Student: Which surface of the target does this minibinder cover? The target is the bacterial protein YcfA, a predicted RNA-binding member of the HicA-like mRNA interferase family.

Target sequence: MRLPHEDTCPYRWDTMPDMKVKEFISLLERDGWIQVRQKGSHRQFRHPTKPGTVTVAGKPSADIPPGTLASALKQAGLTLGE

Starting binder: SEEAIYQQYLAEIKRALAGKVSDETIENALAYLAEKYVPRMLELLASPDDDDEGDILDEQMHDDLINKFGFSDDNADKFLGYFAGMIDELAAQQ

Modelled complex:
């Protein structure tokens, strides 16, 4: 089944790249997402022109779980490897 | 669904900690932490205000994994990375 681009998850669990929390935060910031709150290890970001809130959890040096990375990229409207 | 998210993260944790923490211990730890902490963490994530309670809960979860379930420091950190991701996905369902 083929999903629309905005709803498509191009990433599979076993092919997700390794990415640290800090690296993903940097990716969000480069796209214009701004941290607006922090609840423990959960950082919440908003974008001036994109809808919604993206939450990123974990220590900056930790790897992001693959399912979490895929979900966060979808919420942010981003893809890796552009 | 909430159950689907739970089962996804349970499976991911079992794979990430294979050979380090038994499946039974992972199942018991996830059920305990989910019952004890998820409702309050979801409330905190929905709030517009900053506060220190999230840091306190993170420390308590880490202590529970070590003291109640016998995790090493590194294994507890790994587990909690997945647990935090689960909380974030549950929050996105709201």
């Amino acid at each position: 089944m083929r999903l629309p681009h905005e709803d498509t998850c191009p990433y599979r669990w076993d092919t997700m790249p390794d990415m640290k929390v800090k690296e993903f935060i940097s990716l969000l910031e480069r796209d214009g997402w701004i941290q607006v709150r922090q609840k423990g290890s959960h950082r919440q970001f908003r974008h001036p022109t994109k809808p919604g809130t993206v939450t990123v959890a974990g220590k900056p040096s930790a790897d992001i779980p693959p399912g979490t990375l895929a979900s966060a990229l979808k919420q942010a409207g981003l893809t890796l490897g552009e | 669904s909430e159950e689907a998210i739970y089962q996804q993260y349970l499976a991911e944790i079992k794979r990430a900690l294979a050979g380090k923490v038994s499946d039974e211990t992972i199942e018991n730890a996830l059920a305990y932490l989910a019952e004890k902490y998820v409702p309050r963490m979801l409330e905190l994530l929905a709030s517009p205000d900053d506060d220190d309670e999230g840091d306190i809960l993170d420390e308590q979860m880490h202590d529970d994994l070590i003291n109640k379930f016998g995790f090493s420091d590194d294994n507890a950190d790994k587990f909690l990375g997945y647990f935090a991701g689960m909380i974030d996905e549950l929050a996105a369902q709201q």

Tutor: It covers several strands, their neighbouring loops and part of a helix, a surface that mixes basic, polar and nonpolar side chains. All the structures and binding effects we discuss are computed, not measured. Each mutant is built on the current lead, the best design so far, and compared with it.

Student: What happens with Q8H+L44W?

Tutor: The pair is expected to reduce affinity. Binder Q8 only grazes target G67, while L44 in helix 2 makes a backbone hydrogen bond to target K39. Tryptophan may be too bulky there, but the mutant has no reliable bound model, and either replacement could be responsible.

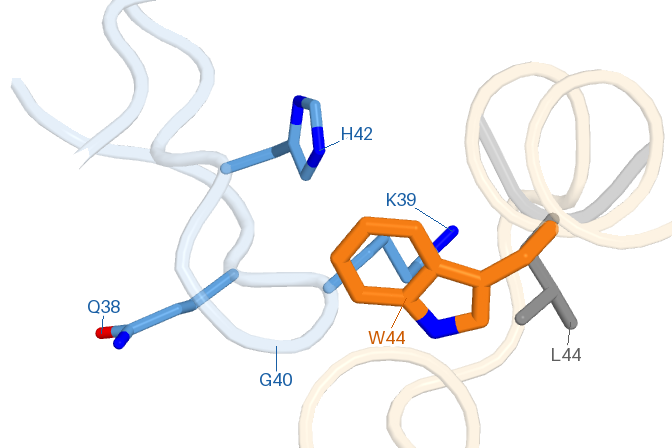
L44W is overlaid on the lead's pose, with the old side chain gray, the new one orange and target Q38, K39, G40 and H42 blue. These views use one predicted model apiece and draw its polar contacts as dashes; the text goes by what most predictions agree on, which may be fewer bonds.

Student: And A84S?

Tutor: It is predicted to be tolerated, with no gain, so it is not kept. Alanine and serine at this helix 4 position both lie lightly against target S41, H42 and A57. The added hydroxyl finds no steady partner.

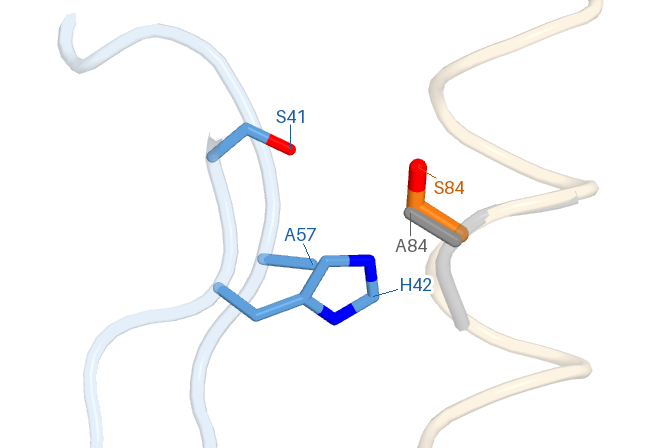
A84S is shown beside target S41, H42 and A57.

Student: How does Y82I fare?

Tutor: It is inferior by the score. Binder Y82 in helix 4 rests against target P65, and aromatic rings often pair well with proline. Isoleucine lacks that flat face, a plausible cause, though the mutant's placement is uncertain.

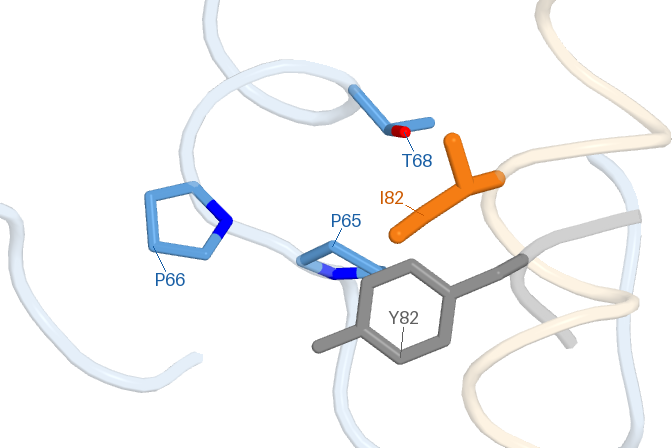
Y82I appears with target P65, P66 and T68.

Student: What about D50E+D58T?

Tutor: This mutant is predicted to be damaging. Binder D50, in a loop, only skims target R37, Q38 and K39, whereas D58 in helix 3 hydrogen-bonds to the backbone of target S41. That makes D58T the likelier culprit, but there is no dependable complex to inspect.

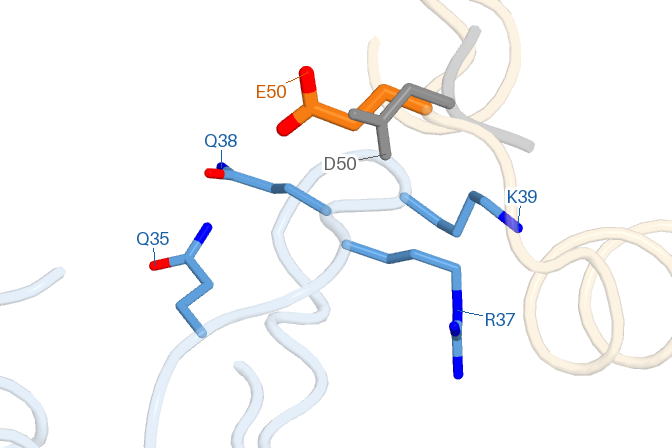
D50E is overlaid on the lead's pose near target Q35, R37, Q38 and K39.

Student: What does P48D do?

Tutor: It is expected to leave affinity about the same. The binder's loop proline hardly reaches target R37, and aspartate forms a salt bridge with it. An exposed charge pair may gain little over contact with water. The current lead stays.

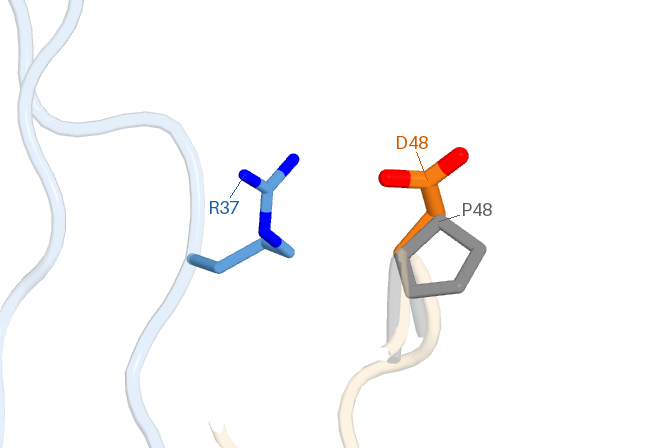
P48D is shown with target R37.

Student: And Q8R+D88P?

Tutor: The pair is level by the score and is not carried forward. Binder position 8 still just brushes target G67. In helix 4, D88 hydrogen-bonds to target H42 and the A57 backbone and leans on T55. Proline gives up those bonds but sits against H42 and T55. Meanwhile, binder A84 gains a backbone hydrogen bond to target H42, and binder M41 loses its contact with that histidine. The gains and losses may cancel.

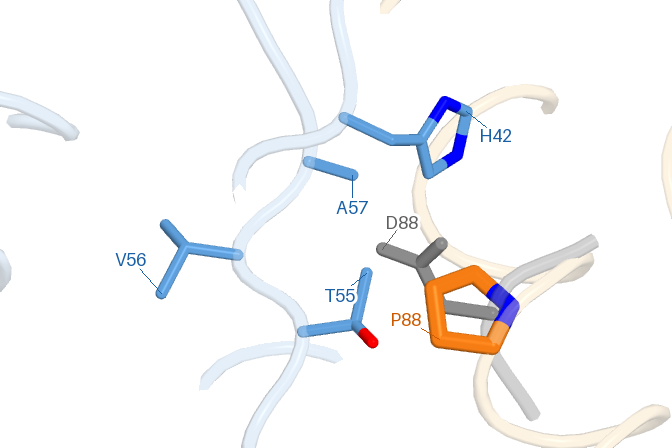
D88P appears with target H42, T55, V56 and A57.

Student: How about Y9Q+L45T?

Tutor: Together they are expected to reduce affinity. Binder Y9 in helix 1 hydrogen-bonds to target T68. L45 in the binder's helix 2 nestles against target K39 and H42, with a backbone hydrogen bond to target Q44. Smaller, polar replacements may fill these sites poorly, but their contacts cannot be modelled reliably or their effects separated.

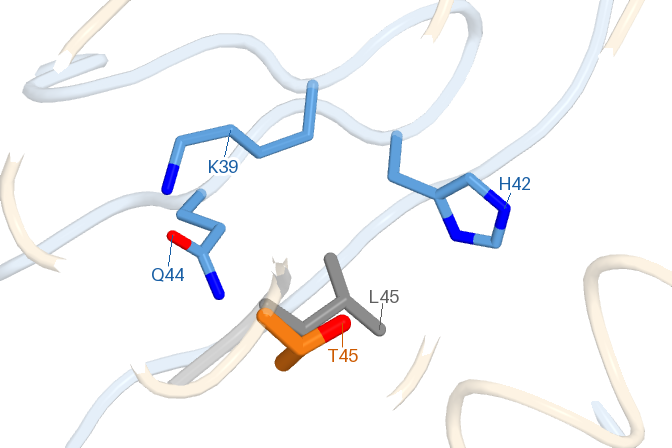
L45T is overlaid on the lead's pose beside target K39, H42 and Q44.

Student: What comes of S47Y+D58T?

Tutor: It is inferior by the score. In the current lead, the loop backbone at S47 hydrogen-bonds to target K39, and binder D58 bonds to the target's S41 backbone. The mutant has no clear binding geometry. D58T again accompanies a loss, though the tyrosine could contribute.

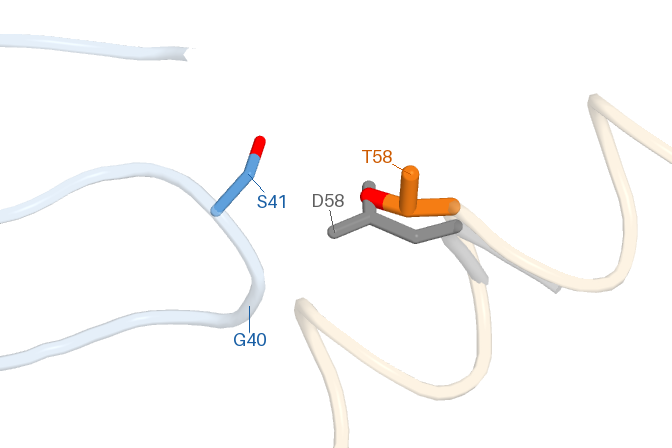
D58T is overlaid on the lead's pose near target G40 and S41.

Student: And L45H+G54P?

Tutor: That combination is predicted to be damaging. It removes the leucine lying against target K39 and H42, and puts proline in helix 3 where glycine grazes target K39 and G40. Lost nonpolar packing or a strained backbone could each explain it, but no trustworthy complex emerges.

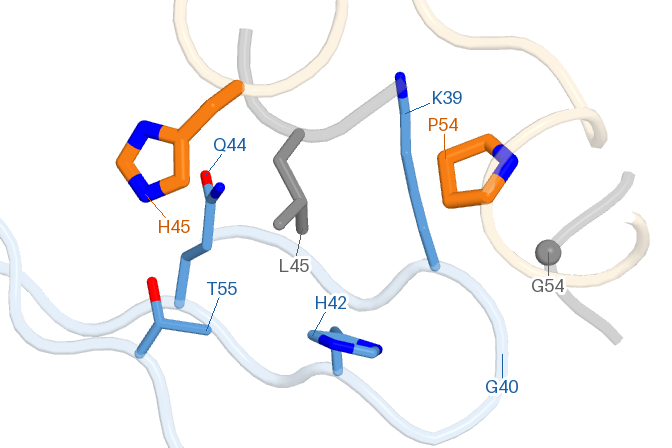
L45H+G54P is shown with target K39, G40, H42, Q44 and T55.

Student: What about R15E+D51Y?

Tutor: The pair is predicted to be tolerated but does not displace the current lead. Binder R15 in helix 1 lies against target W13, while glutamate makes no lasting contact. Binder loop position 51 stays at the fringe of target K39 either way. The W13 contact appears dispensable.

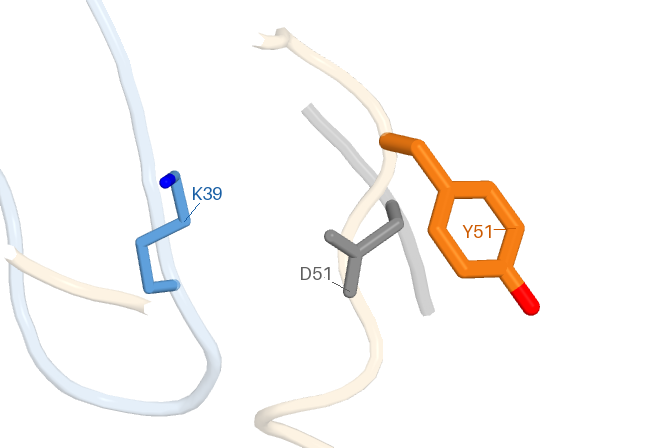
D51Y appears beside target K39.

Student: How does D58T+D77K compare?

Tutor: It is expected to reduce affinity. Besides changing the partner of target S41, it reverses the charge of binder D77, which forms a salt bridge from helix 4 to target K59. Two lysines could repel, but the new contacts are uncertain, and D58T might account for the loss alone.

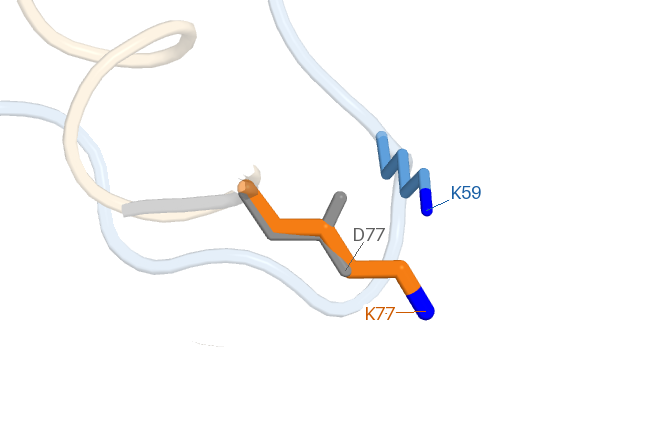
D77K is overlaid on the lead's pose next to target K59.

Student: And E89N?

Tutor: It is expected to enhance affinity greatly, and becomes the current lead. Binder E89 in helix 4 rests on target S71, whereas asparagine only brushes G67 and S71. Elsewhere, binder E12 now meets target P66, and binder A92 meets target Q75. Perhaps removing a long, charged side chain lets the binder settle against this target helix. The asparagine's own contacts do not explain the gain.

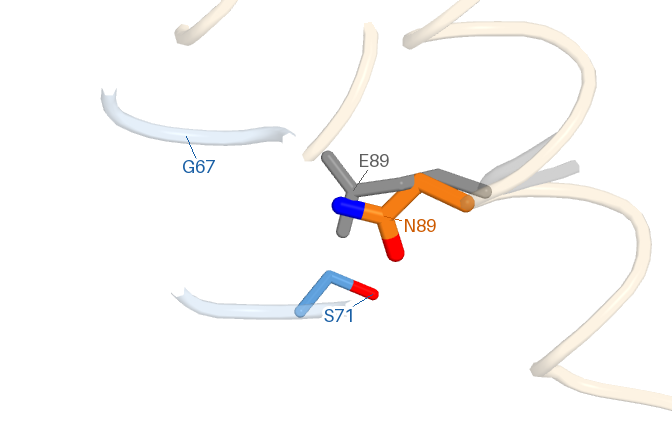
E89N is shown with target G67 and S71.

Student: What does A84Y do?

Tutor: It is predicted to be severely damaging. Binder A84 faces target S41, H42 and A57, and with tyrosine there the binder cannot be placed reliably. Since serine is tolerated in the starting design, the likely problem is size: a light contact need not mean spare room.

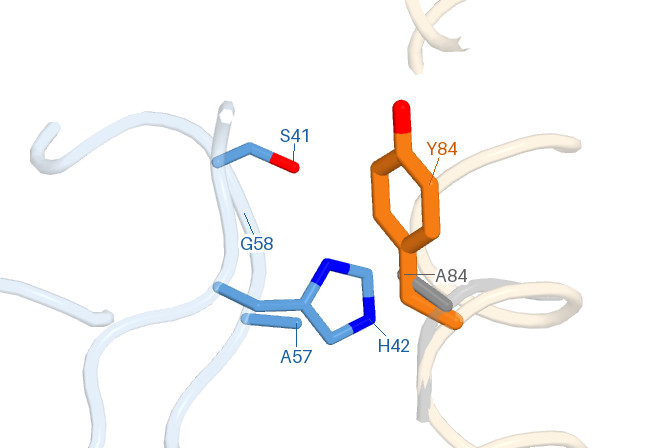
A84Y appears among target S41, H42, A57 and G58.

Student: How about E12H+D77I?

Tutor: This mutant is far inferior by the score. In the current lead, E12 in helix 1 lies against target P66 and hydrogen-bonds to the G67 backbone, while binder D77 pairs with target K59. Both carboxylates disappear, and no convincing bound arrangement remains. Either loss could matter.

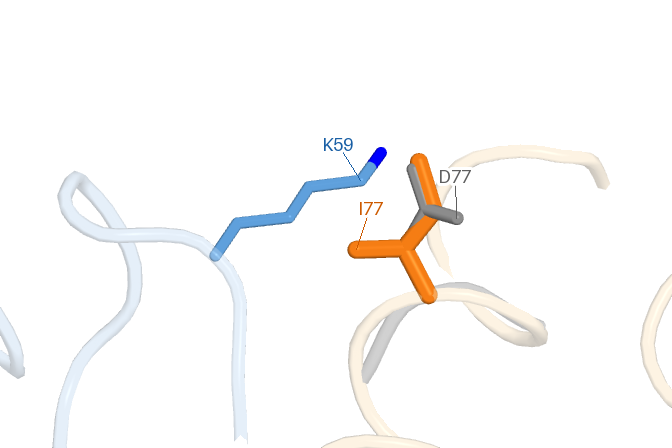
D77I is overlaid on the lead's pose beside target K59.

Student: And D58L?

Tutor: It is expected to reduce affinity sharply. A leucine side chain cannot replace the aspartate's hydrogen bond to the target's S41 backbone. The mutant's geometry is unresolved, but this replacement isolates binder position 58 and strengthens the suspicion about D58T. Threonine, though polar, may lack the necessary reach or charge.

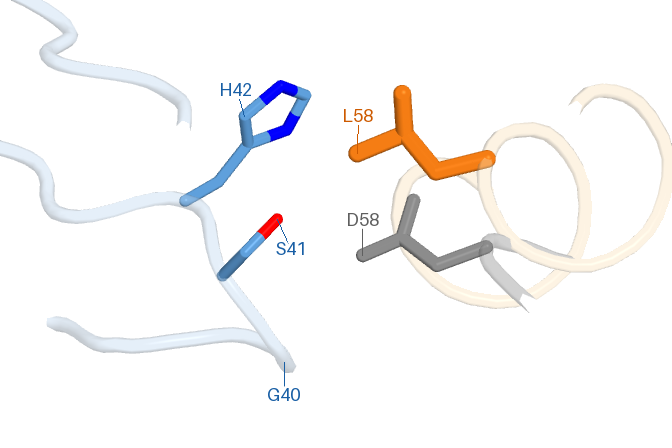
D58L is shown with target G40, S41 and H42.

Student: What happens with M41Y+D88A?

Tutor: The pair is predicted to be highly advantageous, and both enter the current lead. Binder M41 in helix 2 lies against target H42; tyrosine keeps that packing and adds a hydrogen bond to the histidine. Binder A88 retains contact with target T55 while dropping the aspartate's hydrogen bonds, perhaps sparing the cost of burying a charge.

Elsewhere, binder L45 reaches target T55, binder D51 forms a salt bridge with target K39, and binder A84 gains a backbone hydrogen bond to target H42. The bridge from binder D77 to target K59 is lost. Neither replacement can take the credit alone.

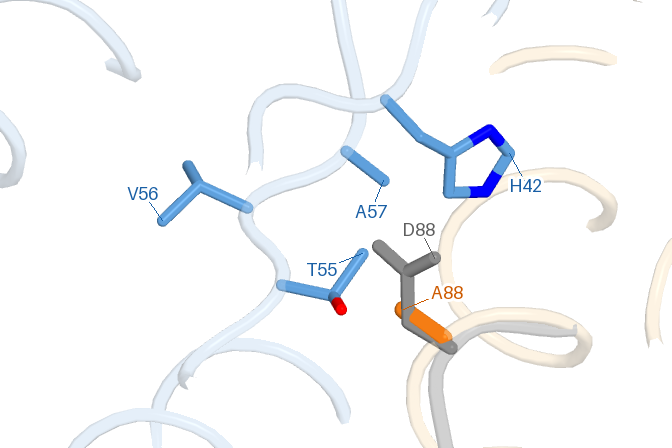
D88A appears with target H42, T55, V56 and A57.

Student: And D50E+G81Q?

Tutor: It is superior by the score, so both are carried forward. Binder G81 in helix 4 scarcely meets target P65, while glutamine reaches across A62 and P65 and hydrogen-bonds to the target's D63 backbone. Binder position 50 loses its faint contact with target R37, and binder R15 settles against target W13 again. Glutamine filling a gap is the likelier explanation, though no mutant isolates it.

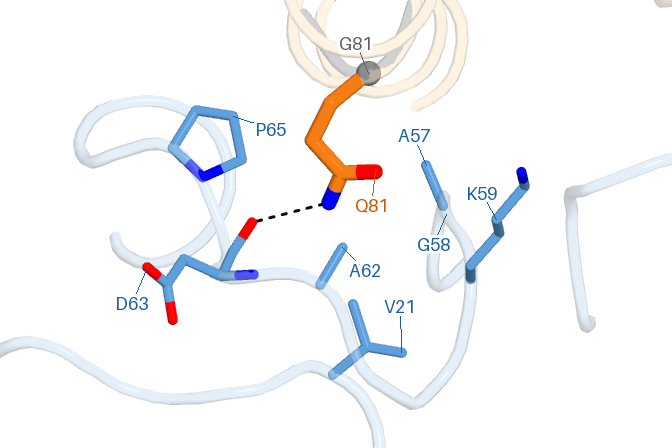
G81Q is shown with target residues including A62, D63 and P65.

Student: What about N89T?

Tutor: It is predicted to be tolerated, with no advantage, so asparagine stays. In the current lead, N89 now both touches and hydrogen-bonds to target S71, and threonine does the same. Either compact, neutral polar side chain seems to serve.

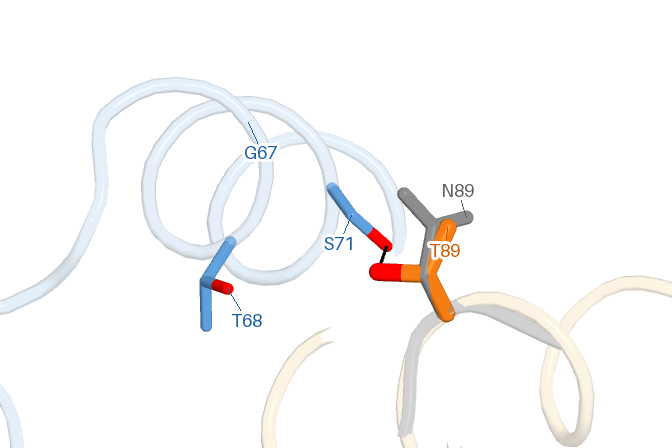
N89T appears beside target G67, T68 and S71.

Student: Which design is best overall?

Tutor: The one carrying M41Y+D50E+G81Q+D88A+E89N. It is far superior to the start by the score, and its interface is predicted with confidence.

Its sequence: SEEAIYQQYLAEIKRALAGKVSDETIENALAYLAEKYVPRYLELLASPDEDDEGDILDEQMHDDLINKFGFSDDNADKFLQYFAGMIANLAAQQ

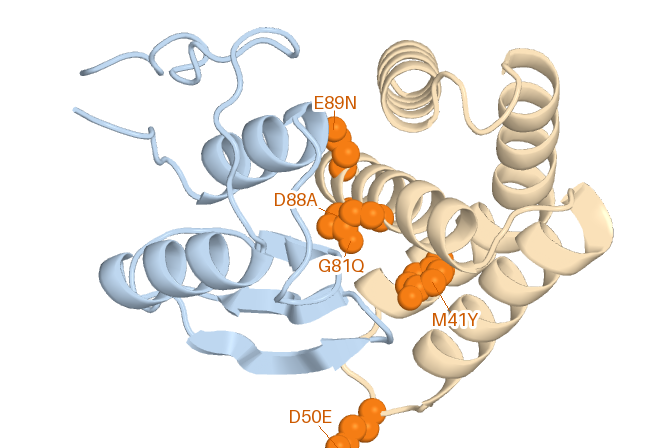
The whole final complex shows the target in pale blue and the binder in pale orange, with side chains that differ from the start as orange spheres.

Student: So what does this target want from a binder?

Tutor: The predictions favor a close fit around the target's K39 to H42 segment. That means aspartate at binder position 58 for the target's S41 backbone, and binder Y41, L45 and I87 supplying aromatic and nonpolar surface around target H42. Target K39 is held by the binder's backbone at 44, 47 and 49 and by its acidic D51. Binder position 84 should stay small, and 88 needs no charge, with alanine sufficing against target T55.

Along the target's A62 to Q75 stretch, they favor an aromatic ring at binder position 82, probably glutamine at 81, and asparagine or threonine rather than glutamate at 89. Binder Y9 and E12 hydrogen-bond to the start of the target helix and look worth keeping, although each is changed only in a pair.

They argue against bulk at binder position 84, against losing the aspartate at 58 or the ring at 82 and, less certainly, against polar replacements at 45. An extra salt bridge at the rim, such as the one to target R37, is expected to add little affinity.